The target is a bacterial tautomerase cis-CaaD-like domain-containing protein.

Target sequence: MPLYRCTTPVGTLDDTGRQRIAETITAIHCDLTGAPPTFVHVQFFDGPEPTLHGGIRAGRDATLTDRLIERCVREVGAIAGVEFSMRTTATNASSIFEGGRVFPEPGEEAAWLDAR

Starting antibody Fv, with heavy (HC) and light (LC) chains each numbered sequentially: VH: DVQLQESGPSLVKPSQTLSLTCSVTGDSISIEFWSWIRKFPGNRLEYMGYVDDERTTAYNPSLKSRISITRDTSKNQYYLDLNSVTTEDTATYYCANISGNYWGQGTLVTVSA VL: DIVLTQSPATLSVTPGNSVSLSCRASQSVGIFLHWYQQKSHESPRLLIKAASTRASGIPSRFSGSGSGTDFTLSINSVETEDFGMYFCQQIGTDNPTFGGGTKLEIK

Computed backbone of the complex, before any changes:
């Protein structure tokens, strides 16, 4: 299950902006990976800096990851009116995940959640 | 460059099972979700269902009791089985990826006594 | 199931004029709506994905707009090759249903 996290300063987004961002991230993920939109989840947080995080199983194609980051930063930034930094997290699981599969594998949930 | 091609019988008798194959050729490694769609006389399109490479399926509820979609990754094929057909199942059947950017040419299947 | 209602059922237009085709969903699908063109004896051709993004190779005279329940396909300066059937499809559920289609024909 691909999980995206969008963090913005308080007041940056309203409910309409959050909805548009969630749809945009989902559309980008599905366009690049071929996955159905129902596989993608987006969460929103308040924080001091605009950041995006994509919790996906990296395929062996680093080009896909670069395109994902480029499109998300550009298109989400346009909606929010801010410049985001973005990173992705991948697991060591070999993988059947090449385009929007559930993340993480069993037994790796703590690493994926960043040990909350 | 991906090519999808439907194959199977063009005529099926009522009460029999309609079985079709979609053969996938070309560079399809990035495609994991495989669907069947049909077009009835009168230009009505109906989504039938999909299978993914992990054999997870989702079917149109109106067909769920009669439909099976299966995947053979070693042959790079996937299949439609539609049980207990009637003349109302006469249609052009298409295979397509779920994103909708690759379609087969379509195959007309007539259900007739 | 989500029902998509396309209108008008038939649209007659002189080449060079612009048209808009409507697709309305029985409940919100967000932006997750595709538009297809299908000419006689051909497979459907993806025109617009996710409400407004043109598919690869689609001329700029095609554009899509809308979200939620109301969607529009616009064709600016219709060309003779544009005549045929147009379908919308929602992709926001595990049963991606199609609309009933709009036939675009020469006036």
């Amino acid at each position: 299950m691909p999980l995206y996290r969008c963090t913005t300063p308080v007041g940056t987004l309203d409910d309409t902006g959050r909805q548009r961002i969630a749809e945009t991230i989902t559309a980008i993920h599905c366009d690049l990976t071929g996955a159905p939109p129902t596989f993608v989840h987006v969460q929103f947080f308040d924080g001091p800096e605009p950041t995006l995080h994509g919790g996906i199983r990296a395929g062996r194609d680093a080009t896909l990851t670069d395109r994902l980051i480029e499109r998300c930063v550009r298109e989400v930034g346009a909606i929010a009116g801010v410049e985001f930094s973005m990173r992705t997290t991948a697991t060591n699981a070999s993988s059947i995940f090449e385009g929007g599969r559930v993340f993480p594998e069993p037994g790796e949930e703590a690493a994926w959640l960043d040990a909350r | 460059d991906v090519q999808l091609q439907e194959s199977g019988p063009s005529l099926v008798k009522p009460s029999q099972t309609l079985s079709l194959t979609c053969s996938v050729t070309g560079d399809s490694i990035s495609i994991e979700f495989w669907s069947w769609i049909r077009k009835f006389p009168g230009n009505r399109l109906e989504y039938m269902g999909y299978v993914d490479d992990e054999r997870t399926t989702a079917y149109n509820p109106s067909l769920k009791s009669r439909i099976s979609i299966t995947r053979d990754t070693s042959k790079n094929q996937y299949y439609l089985d539609l049980n207990s057909v009637t003349t109302e199942d006469t249609a052009t059947y298409y295979c397509a990826n779920i994103s909708g950017n690759y379609w087969g040419q379509g195959t007309l299947v007539t259900v007739s006594a | 199931d989500i029902v998509l209602t396309q209108s008008p059922a038939t649209l007659s237009v002189t080449p060079g004029n612009s048209v808009s085709l409507s697709c309305r969903a029985s409940q919100s699908v967000g932006i997750f709506l595709h538009w297809y063109q299908q000419k006689s004896h051909e497979s459907p051709r993806l025109l617009i994905k996710a409400a407004s993004t043109r598919a690869s190779g689609i001329p700029s005279r095609f554009s899509g707009s809308g979200s939620g329940t109301d969607f529009t396909l616009s064709i600016n300066s219709v060309e003779t090759e544009d005549f045929g059937m147009y379908f919308c499809q929602q992709i926001g559920t595990d049963n991606p249903t199609f609309g009933g289609g709009t036939k675009l024909e020469i006036k």

All structures and effects described here come from computational predictions of the interface, and none has been confirmed by experiment.

## Candidate 1: HC I31T/LC I91V

The first candidate shortened two isoleucines. HC I31, in CDR-H1, had no consistent contact with the target, while LC I91, in CDR-L3, rested against target P37.

The pair ranked better than the starting design and became the parent. HC T31 now grazed target T33, and LC V91 still met P37 with one carbon fewer. A small polar residue may suit the edge of the interface better than isoleucine, or valine may fit the proline more comfortably, but neither mutation was tested alone.

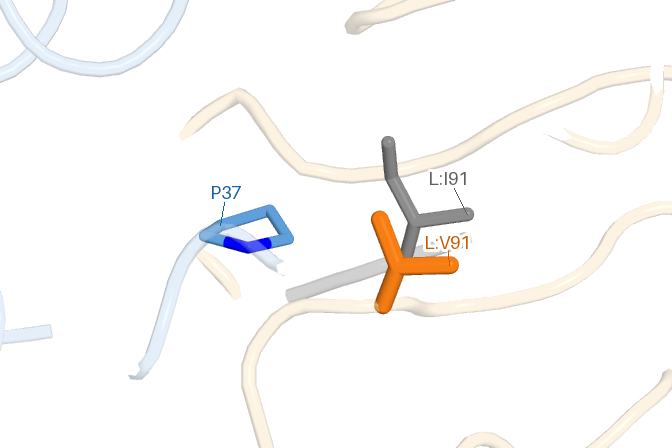
LC I91V beside target P37, with the old side chain in gray, the new one in orange and the target residue in blue. Only one of the repeated predictions is pictured each time, with dashes for its possible hydrogen bonds; only those that persist from model to model count as bonds in the text.

## Candidate 2: LC F32V

In CDR-L1, the ring of LC F32 lay across target E23, T26 and P37. This candidate replaced it with valine.

The modelled interaction became far weaker, and the parent was kept. The variant could not be placed reliably on the target, so its contacts could not be read. Valine is hydrophobic but short and branched, and it probably could not span the surface that the flat ring had covered.

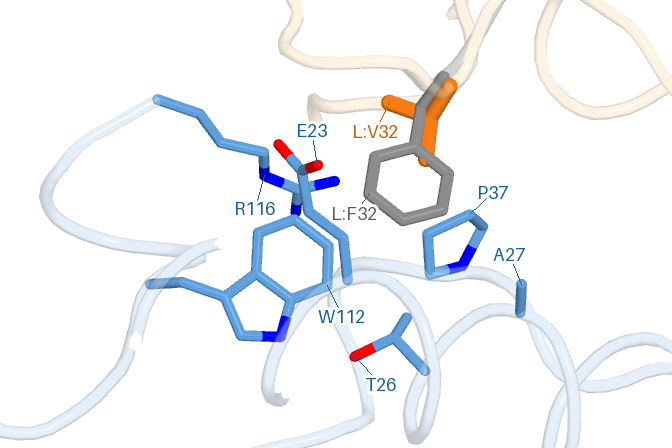
LC F32V, laid onto the parent's pose, with target residues including E23, T26, A27 and P37.

## Candidate 3: HC S99T

HC S99, in CDR-H3, made only glancing contact with target C30 and G34. Changing it to threonine kept the hydroxyl and added a methyl group.

The mutation was predicted to be tolerated, ranking about level with the parent, and was not carried forward. HC T99 sat more snugly against target G34, but that little extra packing apparently counted for almost nothing.

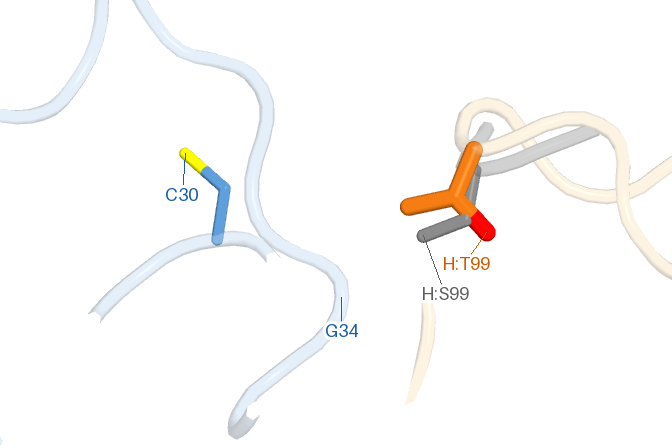
HC S99T next to target C30 and G34.

## Candidate 4: HC D53N/LC F32G

HC D53N neutralized a CDR-H2 aspartate that formed a salt bridge with target R57. Alongside it, LC F32G removed the side chain covering target E23, T26 and P37.

This candidate ranked far worse and was dropped. No trustworthy arrangement of the complex emerged. Since valine at LC 32 had been so damaging by itself, losing the ring could well account for the result, and glycine may also have loosened the loop. Any cost of removing the HC D53 charge could not be separated out.

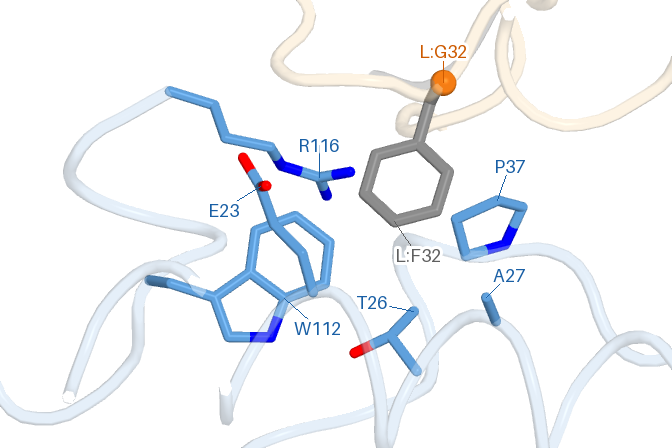
LC F32G, superimposed on the parent's pose, with target residues including E23, T26, A27 and P37.

## Candidate 5: HC D52T/LC G92V

Both mutations introduced beta-branched side chains where contact was light. HC D52, in CDR-H2, brushed target F39, and LC G92, in CDR-L3, just reached target T38.

Together they were predicted to destabilize the complex, so neither was retained. HC T52 did settle against F39, but LC V92 still only skimmed T38. Two nearby CDR-L3 interactions also vanished: the contact of LC V91 with target P37 and the hydrogen bond from LC D94 to target T38. Glycine allows backbone shapes that valine resists, so a distorted loop is a plausible explanation, although the pairing left the cause unproven.

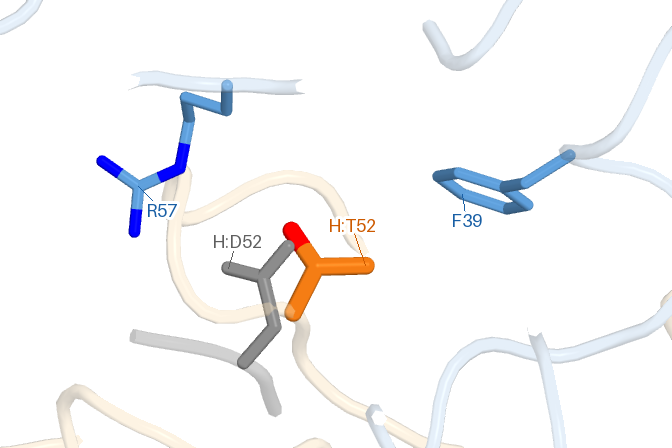
HC D52T with target F39 and R57.

## Candidate 6: HC S99R

Here HC S99, still only at the fringe of target C30 and G34, gave way to a long, positively charged arginine.

The modelled interaction got stronger, making this the new parent. HC R99 formed a hydrogen bond to the backbone of target D31 and lay against G34. Elsewhere, HC F33 gained contact with target G34, while LC V91 lost touch with target P37. Threonine had also reached G34 without benefit, which points to the backbone hydrogen bond as the useful addition. Although the partner was an aspartate, no salt bridge from this arginine appeared.

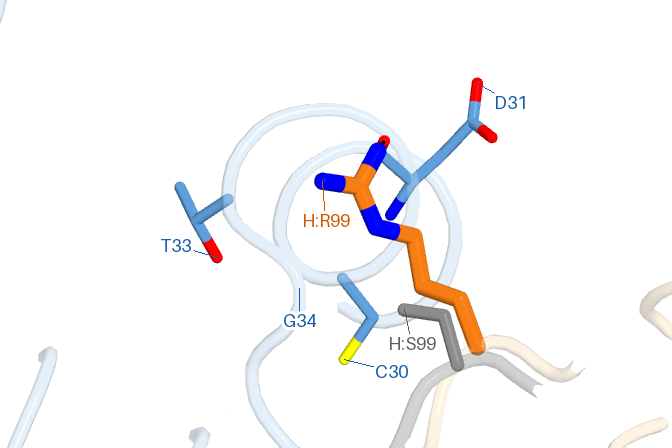
HC S99R among target C30, D31, T33 and G34.

## Candidate 7: HC I98F

The neighbouring CDR-H3 residue, HC I98, leaned on target P36. It was enlarged to phenylalanine.

This was predicted to be advantageous, and the mutation joined the parent. HC F98 covered both P36 and P37 of the target. Around it, HC Y50 came into contact with target P36 and F39, and LC V91 recovered its contact with P37. Aromatic faces pair well with proline rings, and the larger side chain seems to have helped both chains seat around this pair of prolines.

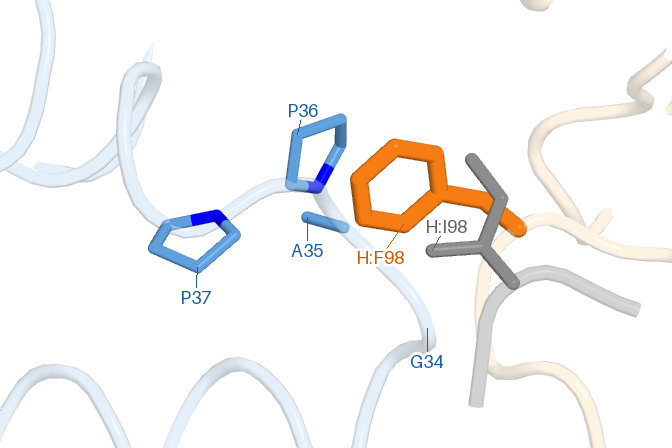
HC I98F alongside target G34, A35, P36 and P37.

## Candidate 8: LC F32T

In the current parent, LC F32 spanned target E23, T26, A27 and P37. This candidate put a small, polar threonine there.

The change was predicted to be severely damaging and was discarded. LC T32 held on to P37 alone, and HC Y50 lost its contact with target F39. As with valine and glycine, the likely problem was reach: a small residue could not bridge the target helix carrying E23, T26 and A27 to the proline beside it.

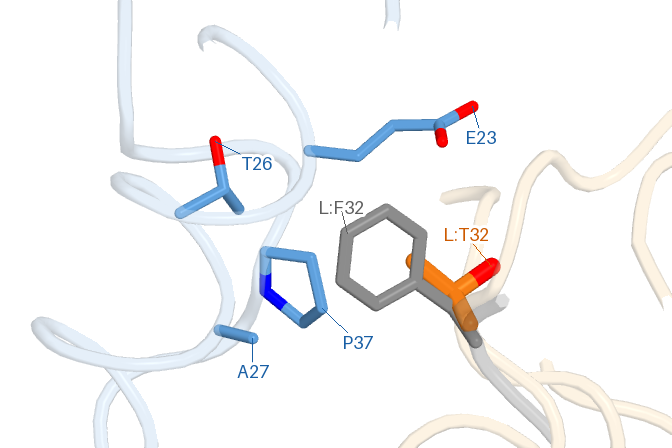
LC F32T facing target E23, T26, A27 and P37.

## Candidate 9: HC R55L/LC I31L

Leucine went into both chains. HC R55, in CDR-H2, had no lasting contact with the target, whereas LC I31, in CDR-L1, lay against target E23.

The pair ranked worse, leaving the parent unchanged. HC L55 likewise made no lasting contact and LC L31 still met E23, so the contacts did not explain the decline. The altered branching at LC 31 or an indirect effect of losing the HC charge could have been responsible.

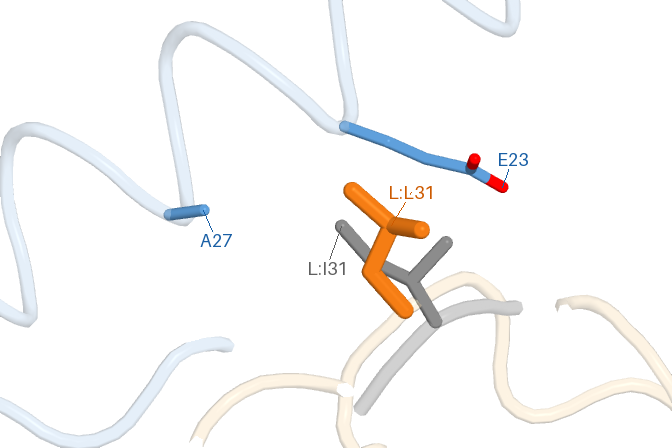
LC I31L near target E23 and A27.

## Candidate 10: LC D94N

LC D94, in CDR-L3, was hydrogen bonded to target T38. Asparagine offered nearly the same shape without the charge.

The ranking hardly moved, and the parent kept its aspartate. LC N94 preserved the hydrogen bond and added some packing against T38. The target threonine therefore seemed to accept a neutral partner as readily as a charged one.

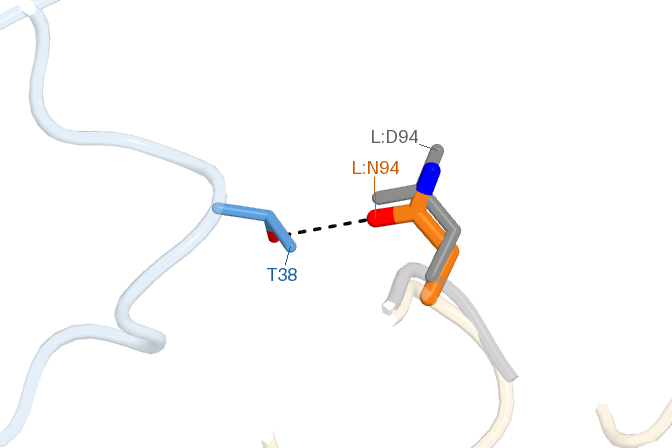
LC D94N beside target T38.

## Candidate 11: HC Y50F/D52Y

These CDR-H2 mutations took the hydroxyl off HC Y50, which contacted target P36 and F39, and placed a tyrosine at HC D52, which by now had no persistent target contact.

The combination was predicted to stabilize the complex and became the parent. HC F50 kept the contacts with P36 and F39, showing that they did not require the hydroxyl, and HC Y52 lightly touched target R57. A less polar surface beside the target's proline and phenylalanine may have been easier to bury. The contacts changed little, however, and neither mutation could be credited individually.

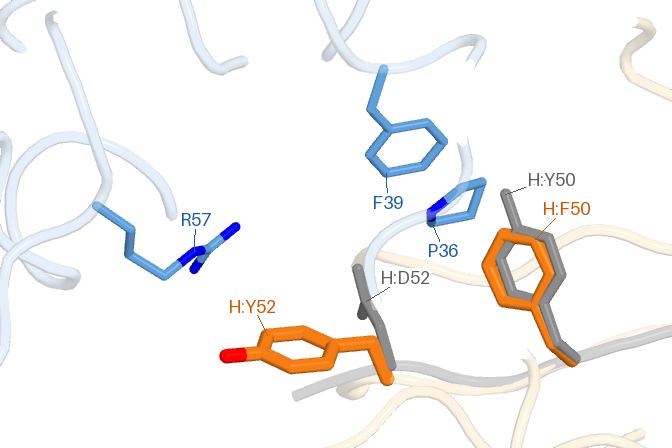
HC Y50F/D52Y with target P36, F39 and R57, the previous binder laid onto the new pose.

## Candidate 12: HC F98M/LC I31T

Flexible methionine replaced the HC F98 ring that covered target P36 and P37. At the same time, threonine replaced LC I31, which rested on target E23.

These mutations were expected to hurt badly and were not kept. HC M98 lost both prolines and merely grazed target G34, while LC T31 retained only a faint contact with E23. Packing had thinned in two places at once. The earlier gain from HC I98F suggests that losing the ring mattered, though the LC mutation may have contributed too.

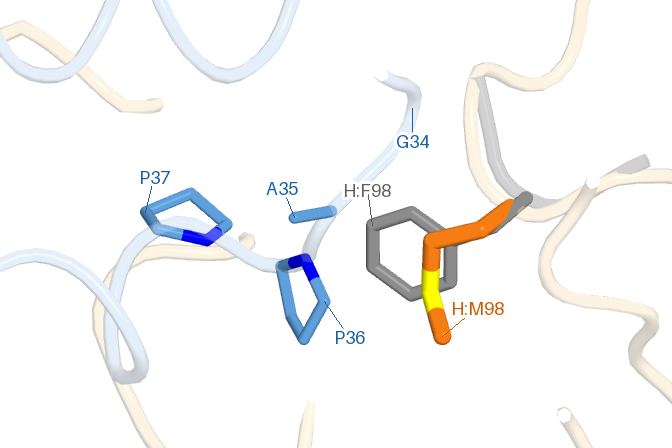
HC F98M with target G34, A35, P36 and P37.

## Candidate 13: HC F98Y/R99K

Two conservative swaps were made in CDR-H3, where HC F98 sat over target P36 and P37 and HC R99 bonded to the backbone of target D31.

The modelled interaction stayed about as strong, and the parent stood. HC Y98 covered both prolines, and HC K99 reproduced the backbone hydrogen bond while lying against D31 and G34. What seemed to count was the class of side chain: an aromatic ring at HC 98 and a long, basic hydrogen bond donor at HC 99.

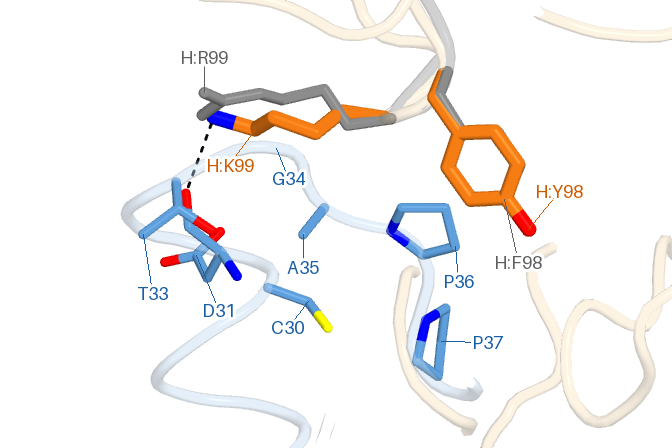
HC F98Y/R99K along the target segment that includes D31, G34, P36 and P37.

## Candidate 14: HC R99P

This candidate exchanged HC R99, the partner of the target D31 backbone, for proline.

It ranked worse, so the arginine stayed. HC P99 rested against target G34, but proline cannot donate a hydrogen bond, and the link to D31 was gone. It may also have constrained CDR-H3. Taken with serine, threonine and lysine, the result suggested that reaching the D31 backbone was worth more than contact with G34.

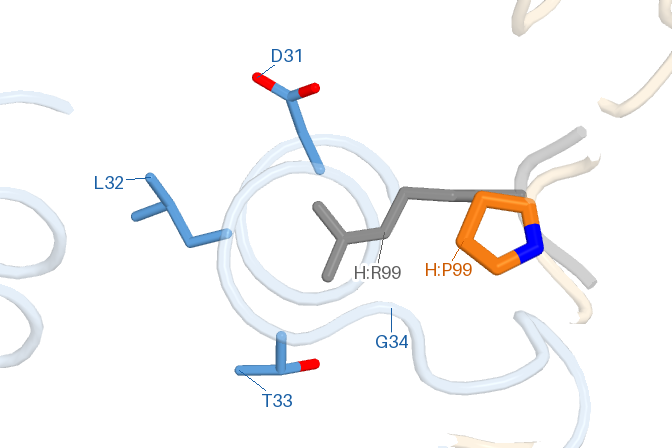
HC R99P near target D31, L32, T33 and G34.

## Candidate 15: LC I31Y

LC I31, lying against target E23, was changed on its own to a bulky tyrosine.

The mutation was predicted to destabilize the complex greatly and was rejected. LC Y31 still contacted E23, so the contacts gave no clear reason for so large a loss. Candidates carrying leucine or threonine here had also fallen behind, though each had a second mutation. One reading is that isoleucine's particular size and shape suit the space beside LC F32.

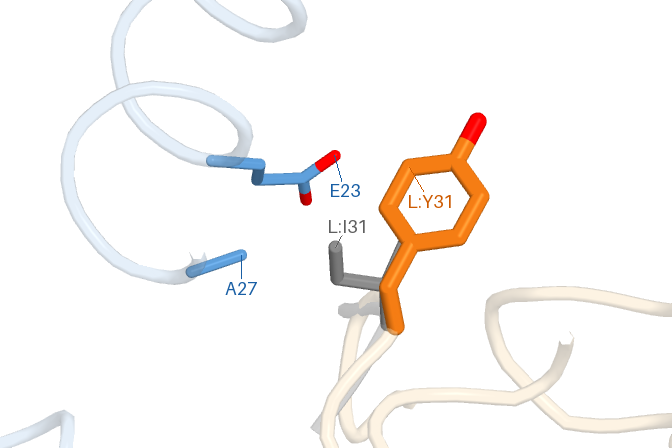
LC I31Y next to target E23 and A27.

## The resulting design

The best design overall was candidate 11, carrying HC I31T/Y50F/D52Y/I98F/S99R and LC I91V. It ranked far better than the starting design, and its interface was predicted with confidence.

Final sequence: VH: DVQLQESGPSLVKPSQTLSLTCSVTGDSISTEFWSWIRKFPGNRLEYMGFVYDERTTAYNPSLKSRISITRDTSKNQYYLDLNSVTTEDTATYYCANFRGNYWGQGTLVTVSA VL: DIVLTQSPATLSVTPGNSVSLSCRASQSVGIFLHWYQQKSHESPRLLIKAASTRASGIPSRFSGSGSGTDFTLSINSVETEDFGMYFCQQVGTDNPTFGGGTKLEIK

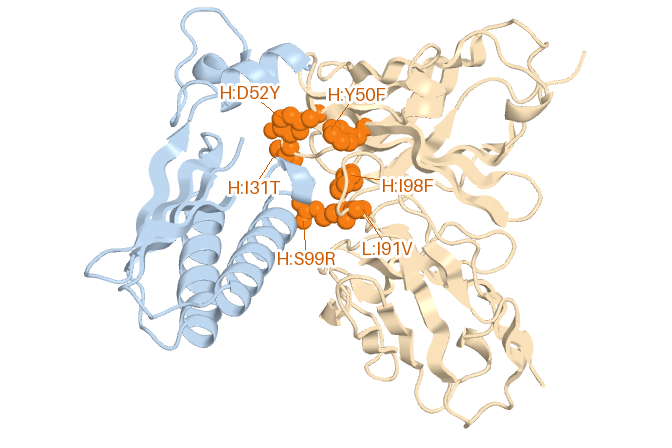
The whole final complex, with the target in pale blue, the binder in pale orange and the side chains that differ from the start as orange spheres.

## What this target wants from a binder

The predictions favored aromatic packing around the target stretch from G34 to F39. HC F33 covered G34, A35, P36 and F39, HC F50 met P36 and F39, and HC F98 lay over P36 and P37, where tyrosine also appeared acceptable. The smaller HC T56 and LC V91 filled in against F39 and P37, respectively. LC F32 joined this patch to the target helix bearing E23, T26 and A27, and every candidate that shrank it ranked far worse. Beside it, isoleucine remained the preferred residue at LC 31.

Around that core, the favored design had a few polar anchors. A long basic residue at HC 99 reached the backbone of target D31, and aspartate or asparagine at LC 94 hydrogen bonded to target T38. The framework residue LC K49 formed a salt bridge with target D31, although it was never varied.

The predictions argued against small residues at LC 32, tyrosine at LC 31 and proline at HC 99. Less directly, because the evidence came from paired mutations, they also discouraged methionine at HC 98 and valine in place of LC G92.